Designing an antibody Fv against a DUF2087 protein

The target is a DUF2087 domain-containing protein from Fusibacter ferrireducens, possibly a single domain of it. The site spans helices and neighbouring loops, and mixes charged, polar and hydrophobic side chains.

Target sequence: MQQGIERFLDEEGKLKLWPAKKAVQEQIYAHLAQKFTPGRDYTEHEVNAILASWHTFGDLFLLRRGLIESGWLLRERNGSRYWRNPERNEEQA

Starting Fv: VH: EVQLVESGGGLIQPGGSLRLSCAASGLTLSNRILHWVRQAPGKGLEWVSVLLPLDLAFYADSVKGRFTISRNNSKNTLYLQMNSLRAEDTAIYYCARTMYFTIGSWGQGTLVTVSS VL: DIQMTQSPSSVSASVGDRVTITCRASQGIGKSLAWYQQKPGKAPQLLIYAASKLPSGVPPRFSGSGSGTDFTLTITSLQPEDFASYYCQQSRYIRRPTFGGGTKVEIK

A model of the two together, with the target as the first chain:
Amino acid sequence: MQQGIERFLDEEGKLKLWPAKKAVQEQIYAHLAQKFTPGRDYTEHEVNAILASWHTFGDLFLLRRGLIESGWLLRERNGSRYWRNPERNEEQA
Amino acid sequence: EVQLVESGGGLIQPGGSLRLSCAASGLTLSNRILHWVRQAPGKGLEWVSVLLPLDLAFYADSVKGRFTISRNNSKNTLYLQMNSLRAEDTAIYYCARTMYFTIGSWGQGTLVTVSS
Amino acid sequence: DIQMTQSPSSVSASVGDRVTITCRASQGIGKSLAWYQQKPGKAPQLLIYAASKLPSGVPPRFSGSGSGTDFTLTITSLQPEDFASYYCQQSRYIRRPTFGGGTKVEIK
């Protein structure tokens, strides 16, 4: 969260810009994953509300897909349940 | 300049209802994380509720089922509907918005007194 | 829920003193810890975020440190306007922030 991504955040801590470099994108996914409680299950609505809380540009699909594809979040195939990947916590970054 | 101004506090009997308002200026409340936090006289801070974008809300266990947080975007106002009030709900109620990843800017508070 | 244990509950100090307030979380919260200052009769104001960062306008005599479960707020040279109550608050999860019990800093 520190100096690697801070320039992409506004004063409220919301992601205001999507970076071009994949390495920075991975840091952003790690950062967004930290907004989810380990061990808690989330509905898709809850995931969307949390993502909407922490970014400004309105692209929930981009962010949710990226969290799933990066392995920071896991889900049921039917989208009924999302949860934070216990194999990827903030200490791994 | 961003201002949050609470209103609607007052004296109410146990079991009664009251709606608090938080009017915002200099800031649009839509799609923002908004909190209610209370402080009983002479006591510490207690988080009450949060409203997220897409109208997802969470509540402290002590108020769940009795209080409802909501917002009216056209009036740029946050609300706390308080039902089945108890003496222990007596407090100054603050509305607040997120800054710097946390509860950042606070209103001045409105006093709710629940007493027979 | 994450319990926040704050100490001391009060401290008496003179202008110019160094004051240290501690806060312990019941489980790890990384650096997701905020400090608030509340002067008598006023709303709280954010003093420190992310354990150690100062919002614009907060004097540099305030500093925060810590990570995980143990956190410290330090005032390096107490001023008369620092007479207030101070609260820590975990901001790890948006849906259930919790506050410490508070520390009243009294002049003298």

All structures and outcomes here are model-based predictions, untested by experiment. Binder residues are marked HC (heavy chain) or LC (light chain) and numbered sequentially along each chain; unmarked residues are the target's. Each trial starts from the parent, the best design so far.

At the start, HC CDR-H2 lies along the helix running from His45 to Trp54, CDR-H1 and CDR-H3 meet the loop around Glu12, and LC CDR-L3 faces the stretch from Gln34 to Arg40.

Trial 1 is LC p.Ile94Leu, predicted to perform on par with the parent. This CDR-L3 isoleucine only grazes Trp54, whereas leucine rests against it. The closer hydrophobic contact brings no evident benefit, and the parent stays.

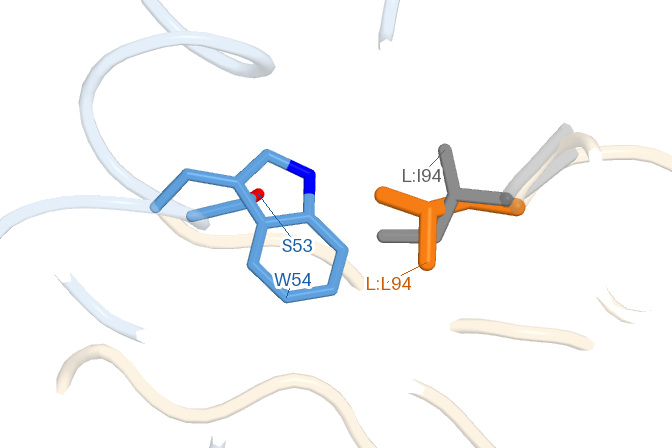
LC p.Ile94Leu beside Ser53 and Trp54, with the old side chain gray, the new one orange and target residues blue. These views use one predicted model apiece and draw its polar contacts as dashes; the text goes by what most predictions agree on, which may be fewer bonds.

In trial 2, the model estimates that LC p.Arg95Leu leaves binding about the same. Arginine lies against Arg40, pairing two positive charges. Leucine contacts Ile50 instead, as does HC Leu52, but LC Arg92 loses its hydrogen bond to the Gln34 backbone. Gains and losses may cancel, and the change is dropped.

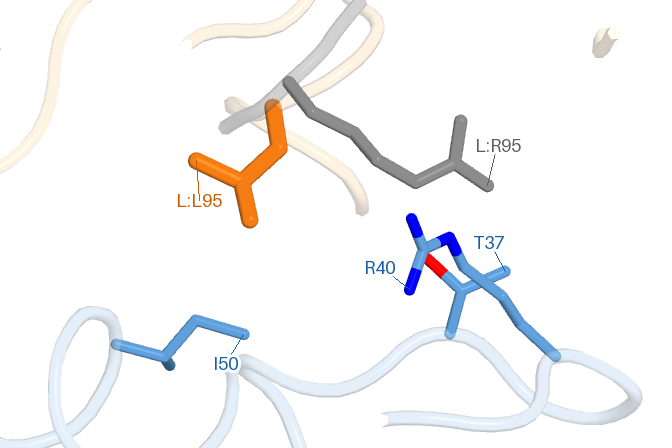
LC p.Arg95Leu with target Thr37, Arg40 and Ile50.

For LC p.Tyr93Thr, trial 3, the predicted outcome is a large loss. The tyrosine ring in CDR-L3 covers Phe36, Thr37 and Pro38; with threonine, the binder cannot be placed reliably. In this parent, the small side chain probably leaves that patch unsupported. Tyrosine stays.

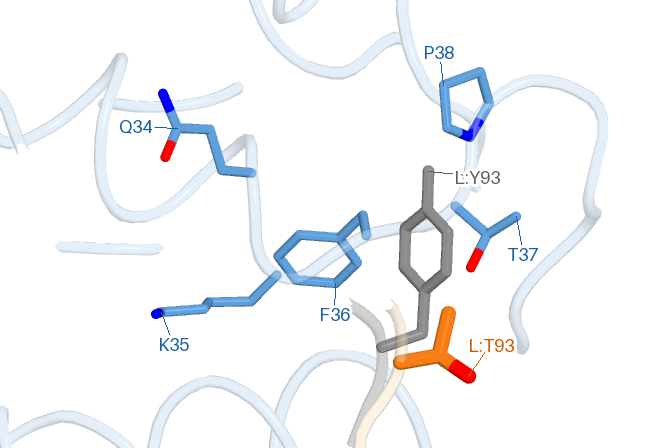
LC p.Tyr93Thr with the target stretch from Gln34 to Pro38.

Trial 4 brings HC p.Leu27Val, and the predicted verdict is an equivalent binder. Leucine in CDR-H1 just brushes Glu12, and the shorter valine has no lasting target contact, while HC Met99 gains one with Glu11. The position appears peripheral, and the parent is retained.

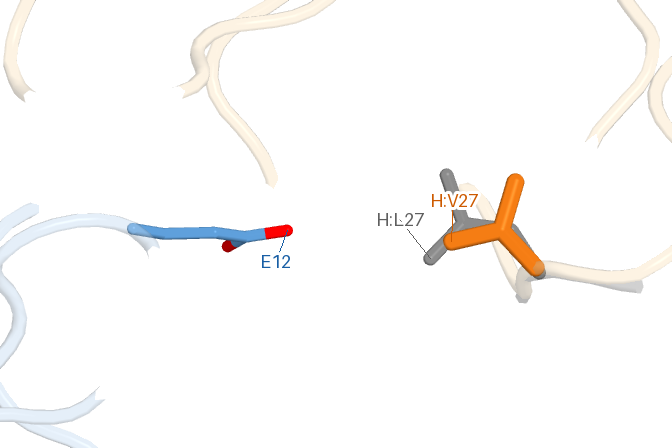
HC p.Leu27Val near target Glu12.

In trial 5, HC p.Leu54Met/LC p.Arg92Met is predicted to perform far worse than the parent. HC Leu54 sits on Asn48 and Ala49, with a backbone hydrogen bond to His45. LC Arg92 hydrogen-bonds to Gln34 and forms a salt bridge with Glu90, though it also lies near Arg84. The variant has no dependable pose. Methionine cannot replace arginine's polar bonds, but either change could be responsible, and both are discarded.

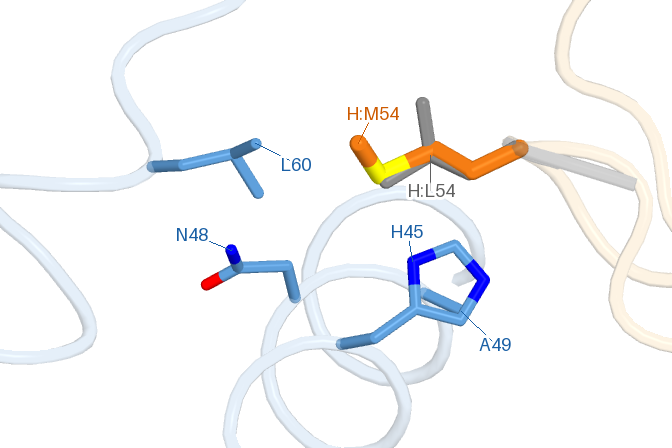
HC p.Leu54Met with target His45, Asn48, Ala49 and Leu60.

In trial 6, the model estimates that HC p.Arg32Tyr/LC p.Tyr93Ile sharply diminishes binding. HC Arg32 in CDR-H1 pairs with Glu12, despite nearby Lys14, and tyrosine lacks the charge for that bridge. The LC change again removes the ring from Phe36, Thr37 and Pro38. No convincing complex emerges, the two effects cannot be separated, and neither change is kept.

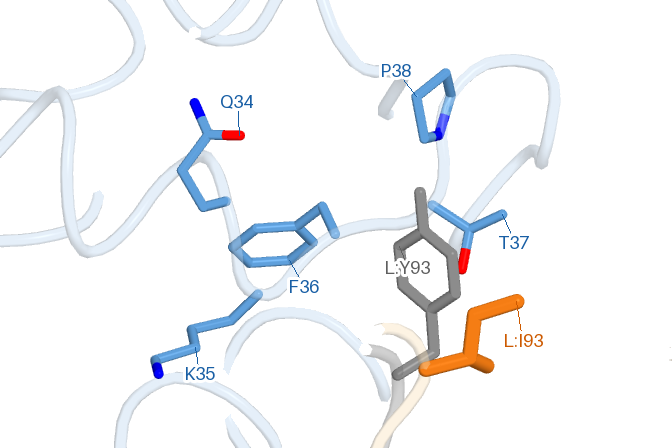
LC p.Tyr93Ile, laid onto the earlier design's pose, with target Gln34 to Pro38.

For HC p.Leu56Arg, trial 7, the computed outcome is a heavy loss. Leucine in CDR-H2 nestles against Glu46 and Ala49. Arginine might seem a natural partner for the glutamate, yet the binder's placement becomes uncertain. Fit against the helix may matter more than charge here, and leucine remains.

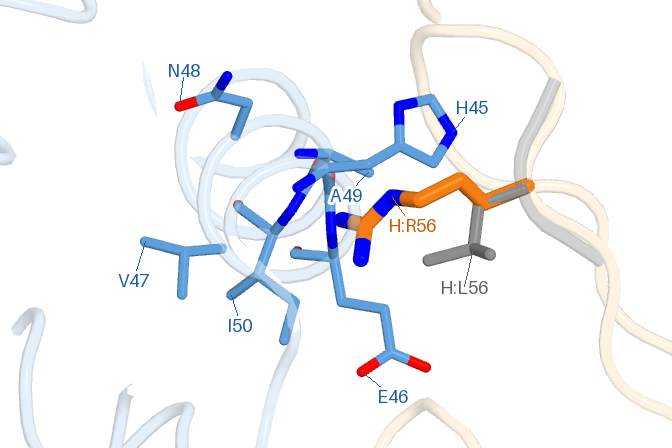
HC p.Leu56Arg, laid onto the earlier design's pose, with target His45 to Ile50.

Trial 8 brings LC p.Arg95Gln, and the predicted verdict is an improved binder. Neutral glutamine leaves Arg40 and lightly touches Lys35, Thr37 and Tyr42, while HC Met99 picks up Glu11. Relief of charge repulsion plausibly helps, but leucine removed the charge without a gain, so the replacement also seems to matter. This variant becomes the parent.

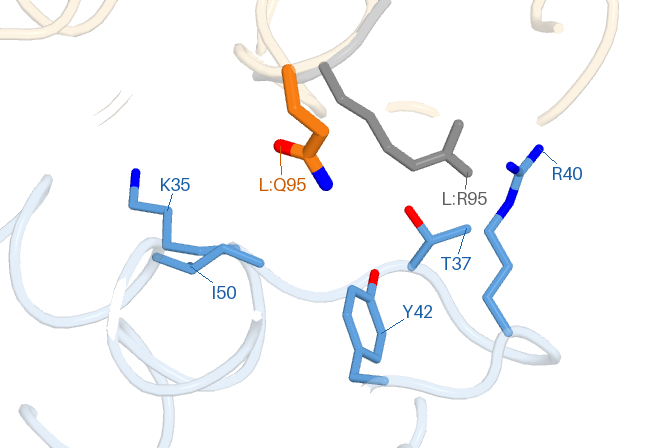
LC p.Arg95Gln with target Lys35, Thr37, Arg40, Tyr42 and Ile50.

In trial 9, HC p.Arg97His/p.Tyr100Phe is predicted to perform worse than the parent. In CDR-H3, the salt bridge from HC Arg97 to Glu12 gives way to a glancing histidine contact. HC Phe100 preserves tyrosine's main-chain hydrogen bond with Glu11, but HC Met99 loses touch with that residue. The missing bridge is the likelier cause, although neither change is tried alone. Both are dropped.

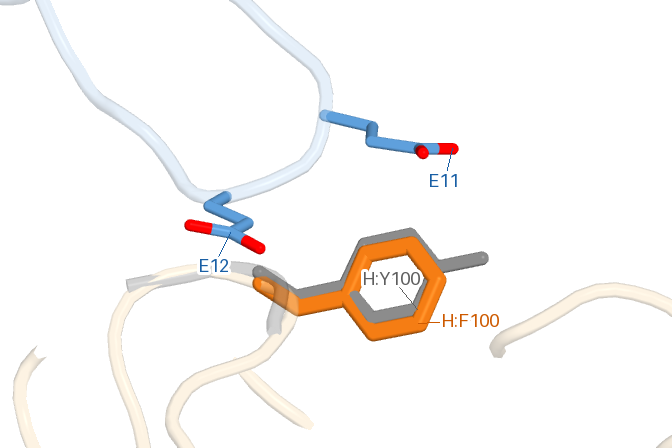
HC p.Tyr100Phe with target Glu11 and Glu12.

In trial 10, the model estimates that HC p.Leu56Phe greatly weakens binding. Phenylalanine is hydrophobic like leucine, but the leucine's seat on Glu46 and Ala49 gives way to no trustworthy pose. A rigid ring may be too bulky there, and the parent stands.

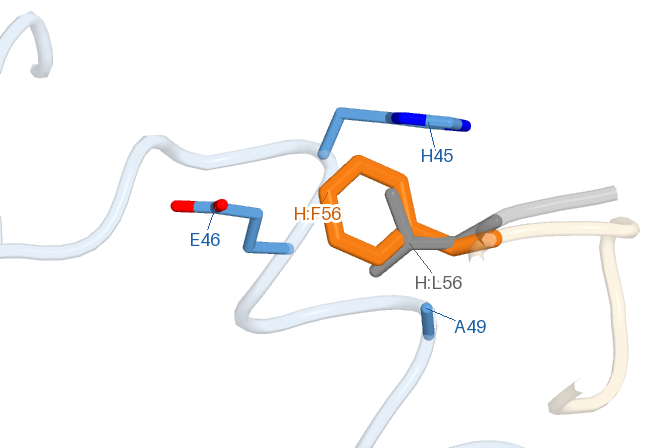
HC p.Leu56Phe with target His45, Glu46 and Ala49.

For LC p.Gln95Pro, trial 11, the predicted outcome is a gain. Glutamine's light contacts with Lys35, Thr37 and Tyr42 disappear, and proline makes no persistent ones. Elsewhere, HC Thr98 settles against Glu12 and Trp54, and HC Phe101 against His31, while LC Arg92 loses its bond to the Gln34 backbone. Proline restricts the main chain, so it may act indirectly by shaping CDR-L3. It is carried forward.

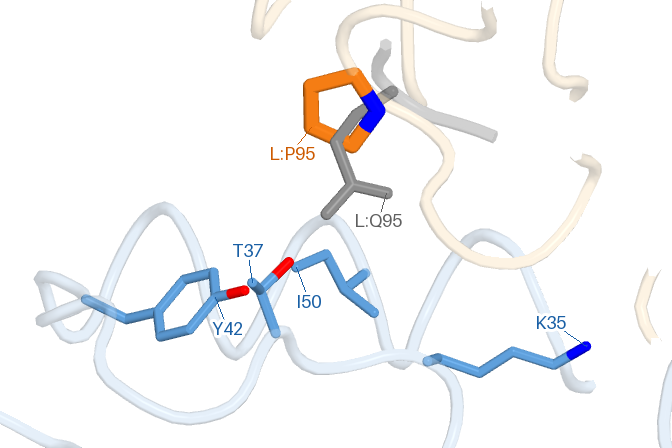
LC p.Gln95Pro with target Lys35, Thr37, Tyr42 and Ile50.

Trial 12 repeats HC p.Leu56Phe on the new parent, and the predicted verdict is a severely impaired binder. Leucine still contacts Glu46 and Ala49, and phenylalanine again leaves the complex unresolved. The altered light chain apparently does not help accommodate the ring, and the change is rejected.

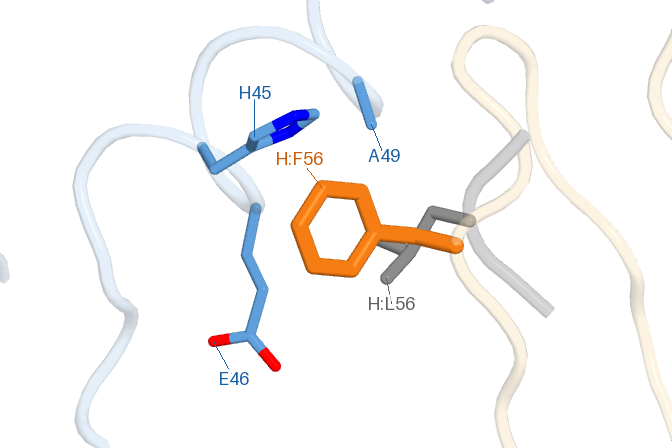
HC p.Leu56Phe in trial 12, with target His45, Glu46 and Ala49.

In trial 13, HC p.Leu52Gly is predicted to perform far worse than the parent. This CDR-H2 leucine leans on Ala49, and with glycine no credible pose is found. Removing the side chain probably leaves a gap and loosens the loop. Leucine is retained.

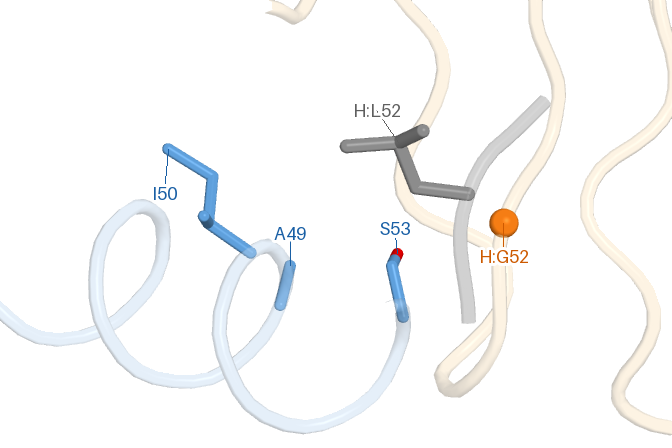
HC p.Leu52Gly with target Ala49, Ile50 and Ser53.

In trial 14, the model estimates that LC p.Ile29Asn/p.Tyr93Thr boosts binding. In CDR-L1, isoleucine has no regular target contact, whereas asparagine grazes Glu90. LC Thr93 gives up tyrosine's patch on Phe36, Thr37 and Pro38 and hydrogen-bonds to Trp54. HC Phe58 reaches Glu46, and LC Arg92 moves its salt bridge from Glu91 to Glu90. The same threonine fared badly in trial 3, so its effect seems to depend on context, perhaps LC Asn29, LC Pro95 or both. Neither new change can be credited alone, and both enter the parent.

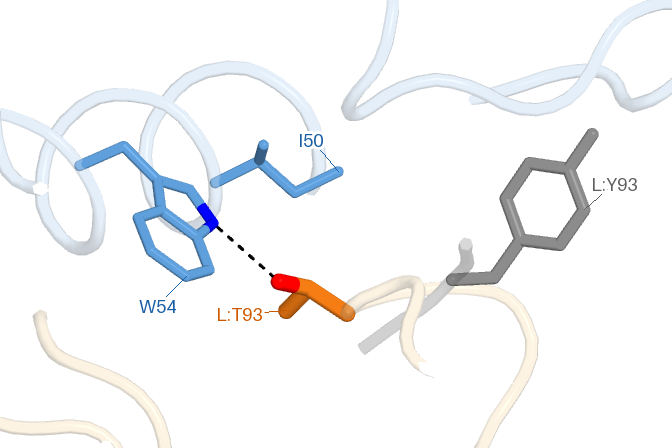
LC p.Tyr93Thr with target Ile50 and Trp54, the old binder laid onto the new pose.

For HC p.Leu56Tyr, trial 15, the computed outcome is a large loss. Tyrosine touches His45, Glu46 and Ala49 just as leucine does. However, HC Leu54 loses its backbone bond to His45, HC Thr98 leaves Glu12, and LC Arg92 loses its bridge to Glu90. The larger side chain may displace the binder, which would also fit the arginine and phenylalanine results. The parent stays.

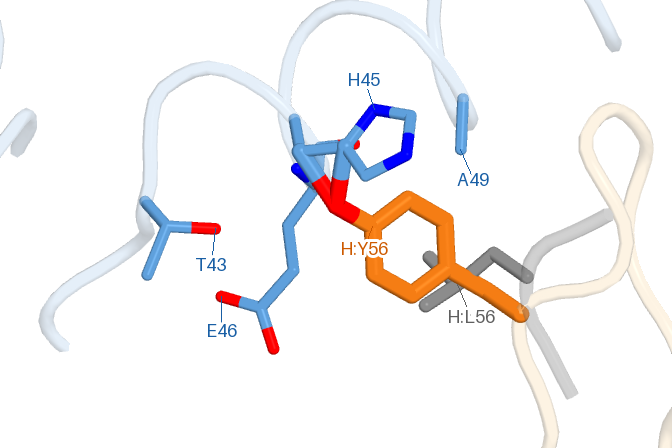
HC p.Leu56Tyr with target Thr43, His45, Glu46 and Ala49.

The best design overall is that of trial 14, carrying LC p.Ile29Asn/p.Tyr93Thr/p.Arg95Pro and an unchanged HC. Its predicted binding is far better than the start's, with moderate confidence in the interface.

Final Fv: VH: EVQLVESGGGLIQPGGSLRLSCAASGLTLSNRILHWVRQAPGKGLEWVSVLLPLDLAFYADSVKGRFTISRNNSKNTLYLQMNSLRAEDTAIYYCARTMYFTIGSWGQGTLVTVSS VL: DIQMTQSPSSVSASVGDRVTITCRASQGNGKSLAWYQQKPGKAPQLLIYAASKLPSGVPPRFSGSGSGTDFTLTITSLQPEDFASYYCQQSRTIPRPTFGGGTKVEIK

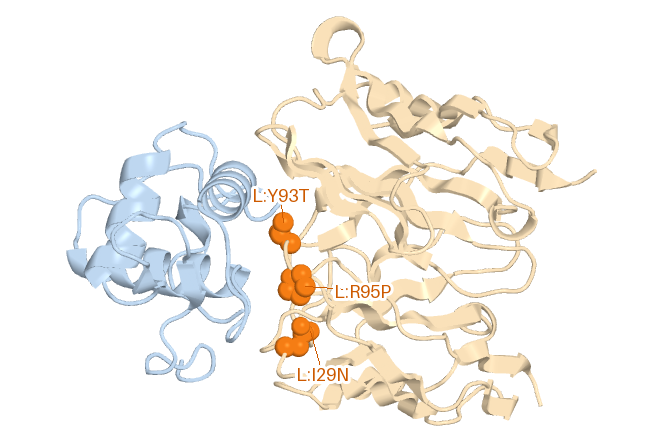
The final complex, with the target pale blue, the binder pale orange and side chains that differ from the start as orange spheres.

Against the target's helix, the predictions favor medium-sized aliphatic side chains: HC Leu52 on Ala49, and HC Leu56 on His45, Glu46 and Ala49, with HC Leu54 between them. They disfavor glycine at HC 52, and arginine or an aromatic ring at HC 56. At Glu12, they favor keeping the positive charges of HC Arg32 and HC Arg97, although these were changed only in combinations. HC Tyr100 and HC Phe101 hold that loop through main-chain hydrogen bonds, and the latter's ring, never varied, reaches Leu9, His31 and Trp54.

On the light chain, the predictions favor proline at LC 95 over an arginine facing Arg40. In the final model, LC Pro95 contacts Thr37, LC Ile94 makes backbone hydrogen bonds to Thr37 and Tyr42, and LC Arg92 pairs with Glu90. A small hydroxyl side chain at LC 93 can bond to Trp54, but it is favored only alongside LC Asn29 and LC Pro95; in the starting context, the tyrosine ring is preferred.